# Changing a nanobody against a DUF1822 family protein

Our target is a DUF1822 family protein from Cyanophyceae: MKLIFSVRTDPQPSEPTVKRAKLFDVEFQLGRQPAVLLMAITPETEQKVGVLVQLHPANGETYLPTNFQLSLLTETGEILQTVQSRSQDNYIQLKRFRGLVGERFNLQLRLGSTSIKESFTI

Our starting nanobody, numbered sequentially like the target: QVQLQESGGGLVQAGGSLRLSCATSTHISSINSMAWFRQAPGKEREFVAVLRISIGSTDYANSVKNRFTISRDNAKNTVYLQMNSLKPEDTAVYYCAAALEISLRITADEFDNWGQGTQVTVSS

The two are predicted to dock like this:
Amino acid sequence: MKLIFSVRTDPQPSEPTVKRAKLFDVEFQLGRQPAVLLMAITPETEQKVGVLVQLHPANGETYLPTNFQLSLLTETGEILQTVQSRSQDNYIQLKRFRGLVGERFNLQLRLGSTSIKESFTI
Amino acid sequence: QVQLQESGGGLVQAGGSLRLSCATSTHISSINSMAWFRQAPGKEREFVAVLRISIGSTDYANSVKNRFTISRDNAKNTVYLQMNSLKPEDTAVYYCAAALEISLRITADEFDNWGQGTQVTVSS
Repeated sequence: MKLIFSVRTDPQPSEPTVKRAKLFDVEFQLGRQPAVLLMAITPETEQKVGVLVQLHPANGETYLPTNFQLSLLTETGEILQTVQSRSQDNYIQLKRFRGLVGERFNLQLRLGSTSIKESFTI
Repeated sequence: QVQLQESGGGLVQAGGSLRLSCATSTHISSINSMAWFRQAPGKEREFVAVLRISIGSTDYANSVKNRFTISRDNAKNTVYLQMNSLKPEDTAVYYCAAALEISLRITADEFDNWGQGTQVTVSS
């Protein structure tokens, strides 16, 4: 399963420059656990973006289940960061990371013995 | 803004050793990656070694593997490059670089903070 997104870094070159984050949400079902990834993509240069990723509960729930893992992987599978929910976390968040337009990365979600890996292109 | 200062360069005979130091102006825990690059006259700056501090991993250019070791001392906010079995082709200005954020790949473009460089000269 692959999801592709892109950030328009210069759609209106004559406008006053305001870097705007684009927001995406992606719904997942991990076993019996629904969840939502929220991503914010912020242009830094024409070729470079900053990415912020959060994992949120779905279906109006207040908290994530305990020990829900979110990992950032390179295209080749190197883990760059992992965060894990505790009891009473409303969401968990990766540290902001940077990439170039056209680069690929994976996000891995794990809860207990169940995992999903999703691929993204910047 | 992170200020970086290299030291430890100098003249050394082939086969010898040097240890370079890179002191940072901020606590090293706030830095995601520290790297060494080098530039010989007339050549482009090339990657030497990287320490991804947040995950504790290291990587090296093939030309220096098993001869150079990158390490850190958190108490001193300093990263080191131990250079052993030095060769004349290791002669270059060595630069320390820091990235505060995670990048999907390691290239010079991804480092926002650079030191002024320290000269290493290896005589034959």

Every structure and every effect on binding here comes from computation, not experiment.

## 1. R52W and D112Y

We begin with R52W in CDR2 and D112Y in CDR3, and the prediction flags a possible affinity loss. In our starting template, R52 forms a salt bridge with target E78 and rests against target L80, while D112 pairs with target R98. Neutral aromatics cannot keep those charge pairs, which may be why this mutant has no reliable placement.

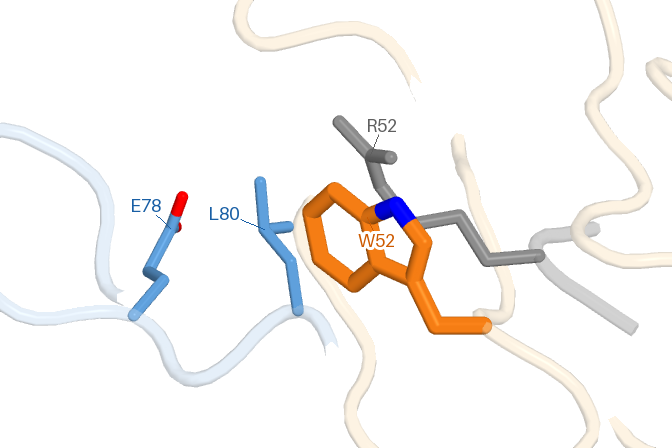
R52W near target E78 and L80, with the old side chain gray, the new one orange and target residues blue. Dashes in these pictures mark polar contacts in a single prediction; a bond that most other predictions lack is treated as absent in the text.

## 2. L104K

Predicted affinity following L104K in CDR3 turns out much lower. The leucine sits against target L72, F97, G99, E103 and F105, its backbone hydrogen-bonded to target R98. With lysine, no dependable pose emerges, presumably because burying a charge in this largely greasy patch is costly.

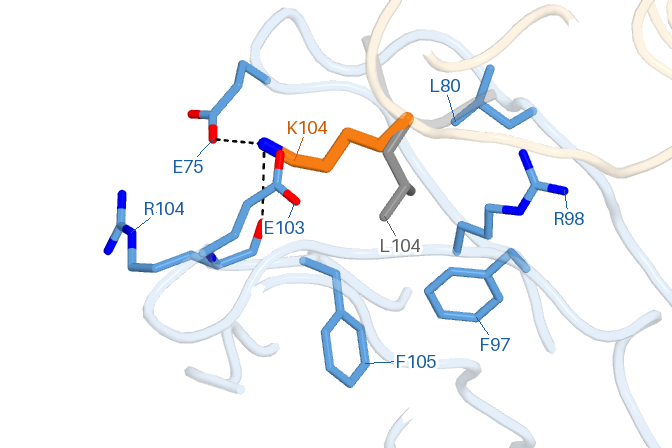
L104K among target L80, F97, E103 and F105.

## 3. S57R

The S57R mutant, changed in CDR2, probably binds about as strongly, by prediction. Serine only grazes target E78, whereas arginine lies against it and forms a salt bridge. That attractive contact brings no clear benefit, so we keep the template.

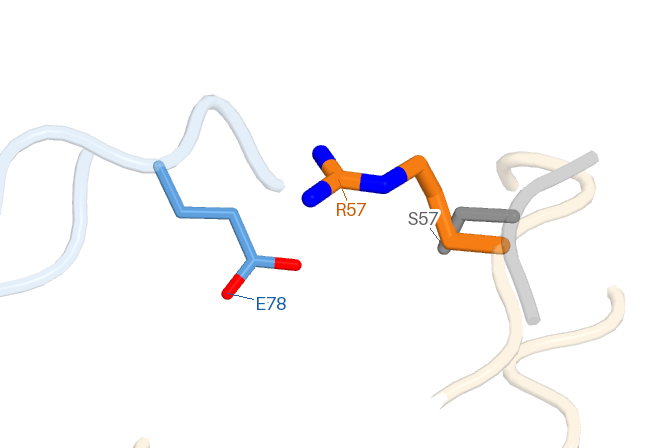
S57R beside target E78.

## 4. E110P

Once E110P enters CDR3, the nanobody becomes a weaker predicted binder. The glutamate only brushes target K48, R98 and L100, yet the mutant has no convincing pose. Perhaps proline restricts a backbone shape the loop needs.

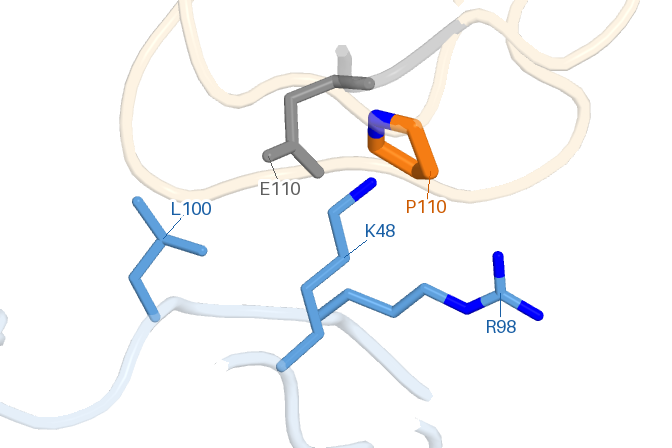
E110P near target K48, R98 and L100.

## 5. A99I and L104V

According to the model, A99I with L104V, both in CDR3, leaves binding essentially unaffected. Isoleucine just reaches target R98, where alanine had no steady contact. Valine keeps target L72 and F97 and adds L80, but loses G99, E103, F105 and the backbone bond to R98. A smaller hydrophobe seems tolerable in this pairing, but the template stays.

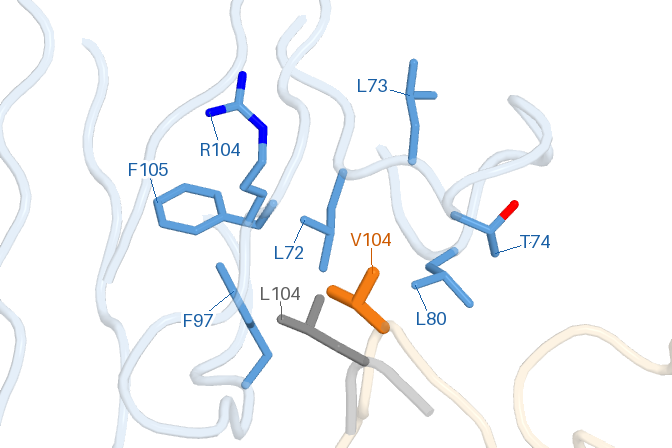
L104V among target L72, L80, F97 and F105.

## 6. I55M and S103I

For I55M in CDR2 with S103I in CDR3, the prediction flags a possible affinity gain. Methionine keeps isoleucine's contact with target L80 and extends to I79, perhaps thanks to its longer, flexible chain. Binder position 103 only skims target L80 and R98, before and after. We cannot apportion the credit, and both changes enter the template.

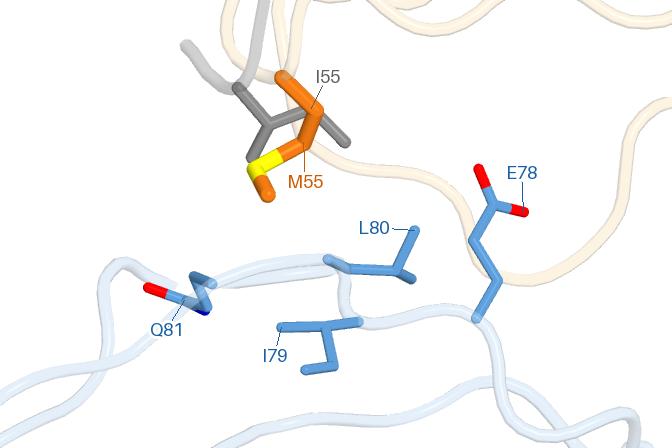
I55M beside target E78, I79, L80 and Q81.

## 7. S57A and L104I

Computed affinity following S57A and L104I turns out about unchanged. Alanine gives up the hydrogen bond that S57 now makes with target E78. Isoleucine holds target F97 and F105 but loses L72, G99 and the backbone bond to R98. Staying hydrophobic may be enough here, though we adopt neither change.

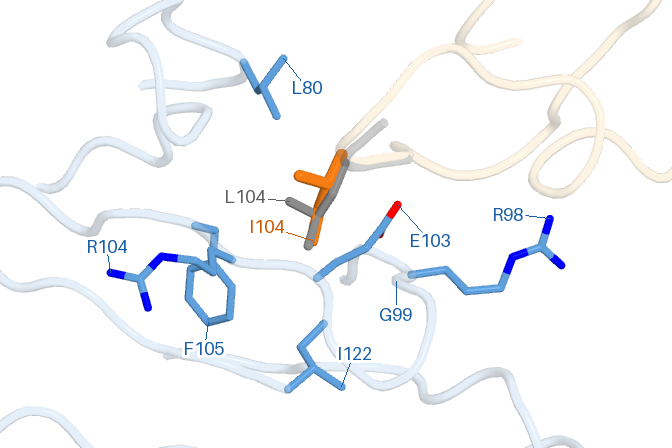
L104I near target R98, G99 and F105.

## 8. L104E

The L104E mutant is predicted to bind far less strongly. Leucine's fit against target L72, F97 and F105 gives way to no trustworthy pose. Both charge signs have now fared badly, suggesting that the patch wants a nonpolar side chain.

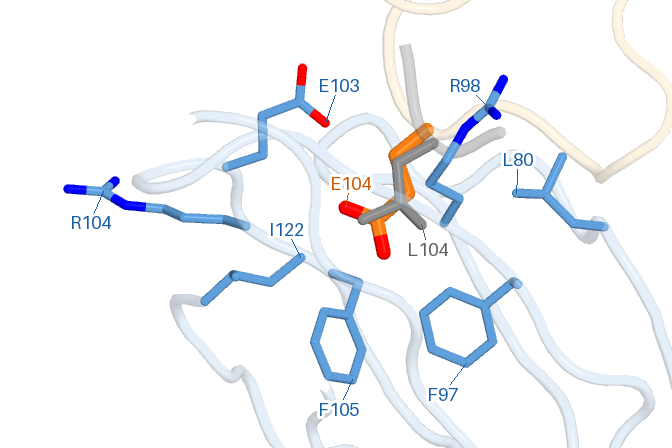
L104E, laid onto the earlier design's pose, near target F97, E103 and F105.

## 9. R52W and L104Q

Once R52W and L104Q are introduced, we expect a much weaker binder. Tryptophan cannot form arginine's salt bridge with target E78, and glutamine puts a polar amide where leucine met target F97 and F105. The model cannot place this mutant reliably, and either change could be responsible.

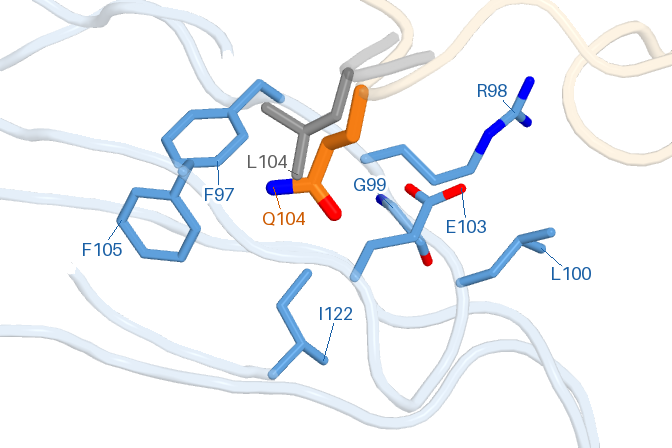
L104Q, laid onto the earlier design's pose, near target F97, G99 and F105.

## 10. R105V and D109E

According to the model, R105V with D109E, both in CDR3, increases binding. Valine leans on target E103 as arginine did, and glutamate keeps aspartate's hydrogen bond with target K48, made through backbone. The contacts don't explain the gain. We carry both changes forward.

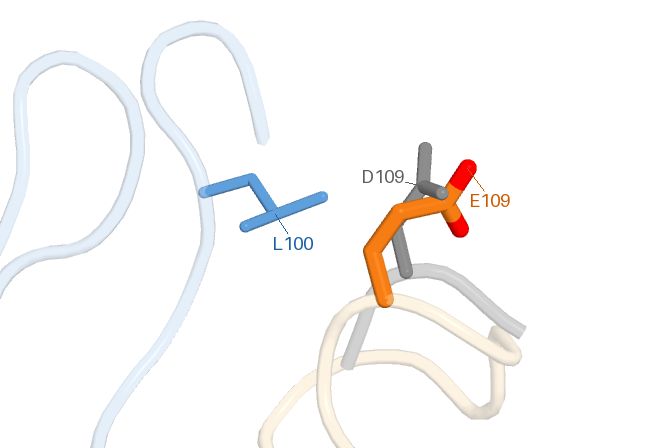
D109E beside target L100.

## 11. E110M

With E110M, the prediction flags a possible large affinity gain. Glutamate touched target L100 but sat close to the like-charged target E103. Methionine keeps the backbone hydrogen bond with target R98 and nestles against K48, R98, G99 and L100. Less repulsion and broader packing plausibly outweigh the loss of salt bridges from binder E101 to target R98 and binder D112 to target K48. This becomes our template.

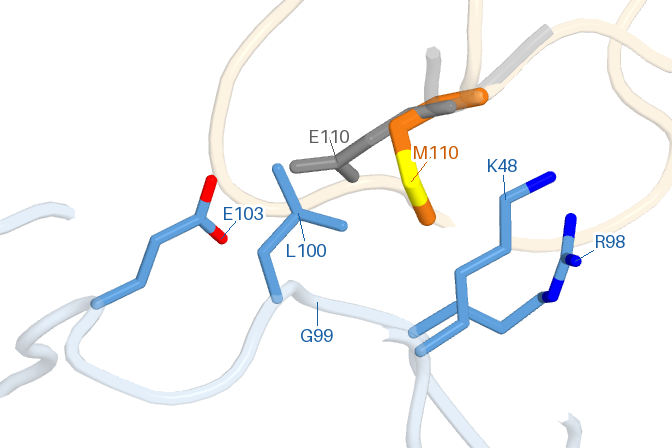
E110M among target K48, R98, G99, L100 and E103.

## 12. I102L and L104F

Modelled affinity following I102L and L104F in CDR3 turns out much lower. Leucine at 102 preserves the contacts with target L80, Q81 and F97. Phenylalanine leaves target F97 and spreads onto L73, T74, L80 and R104, while binder R52 and S57 lose their bonds to target E78. The ring may be too bulky, though we cannot separate the changes.

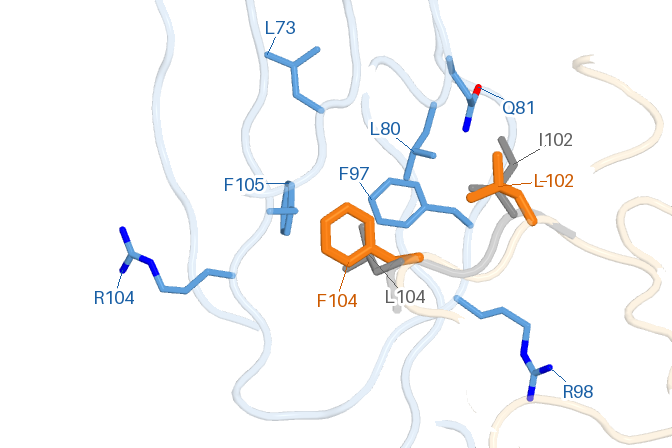
L104F and I102L near target L73, L80, F97 and F105.

## 13. I102V and I103S

The I102V, I103S mutant probably binds far less strongly, the model says. Valine still meets target L80, Q81 and F97, and serine, like isoleucine, hardly touches target L80 and R98. These contacts leave the drop unexplained, although both side chains offer less hydrophobic bulk.

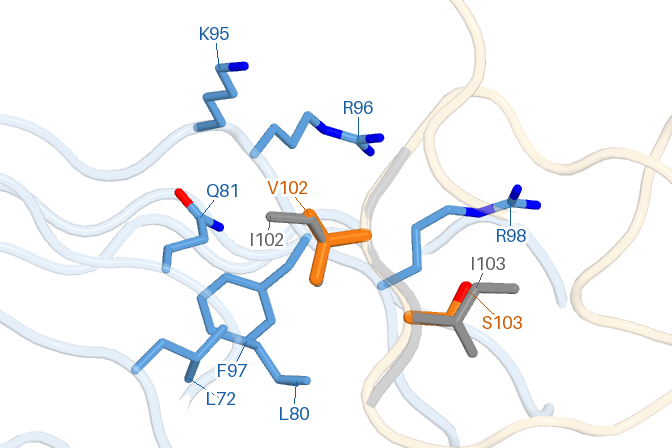
I102V and I103S near target L80, Q81, F97 and R98.

## 14. S57V and D112E

Once S57V and D112E are introduced, the predicted binder is neither clearly tighter nor weaker. Valine forfeits serine's hydrogen bond to target E78, while glutamate preserves the salt bridge with target R98, which seems to accept either acid. The template stays.

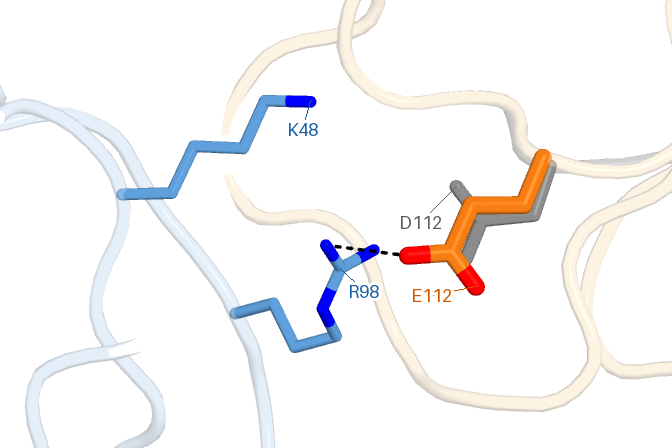
D112E near target K48 and R98.

## 15. I102P and V105R

According to the model, I102P with V105R decreases binding. Proline keeps target F97 and the backbone bond to R98, but trades L80 and Q81 for K95. Arginine rests on target E103 as valine did. Lost hydrophobic packing may matter, but neither change is isolated.

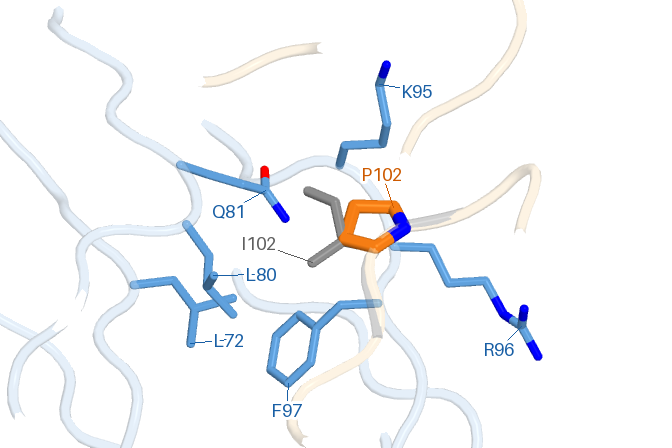
I102P near target L80, Q81, K95 and F97.

## What this target wants

Our best design, from mutant 11, carries I55M, S103I, R105V, D109E and E110M, and is predicted to bind far better than the start: QVQLQESGGGLVQAGGSLRLSCATSTHISSINSMAWFRQAPGKEREFVAVLRISMGSTDYANSVKNRFTISRDNAKNTVYLQMNSLKPEDTAVYYCAAALEIILVITAEMFDNWGQGTQVTVSS

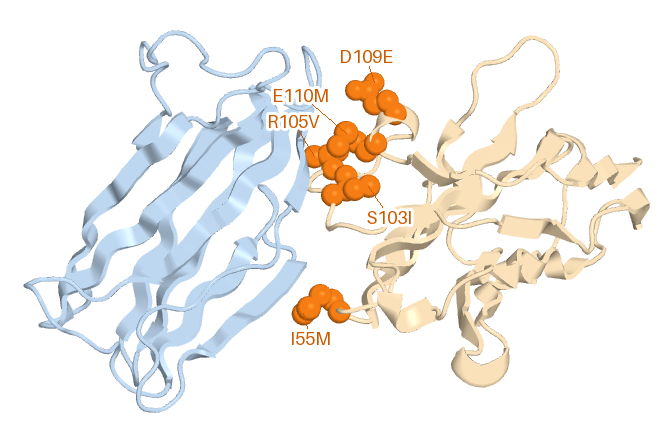
The final complex, with the target pale blue, the binder pale orange and changed side chains as orange spheres.

The predictions favor a hydrophobic CDR3 whose backbone, at I102 and L104, hydrogen-bonds to target R98. Keep isoleucine at 102 against target L80 and F97, and a modest aliphatic residue at 104 facing target L72, F97 and F105. Methionine at 110, beside target L100, is the clearest single gain.

Around this core, they favor binder R52 against target E78 and an acid at 112 against target R98, while binder position 57 is permissive. Binder M55, I103, V105 and E109 earned their places only in pairs.

Avoid charge at binder position 104 and proline at 110, and be wary of glutamine or phenylalanine at 104, tryptophan at 52 and replacements at 102, which fared poorly in combinations.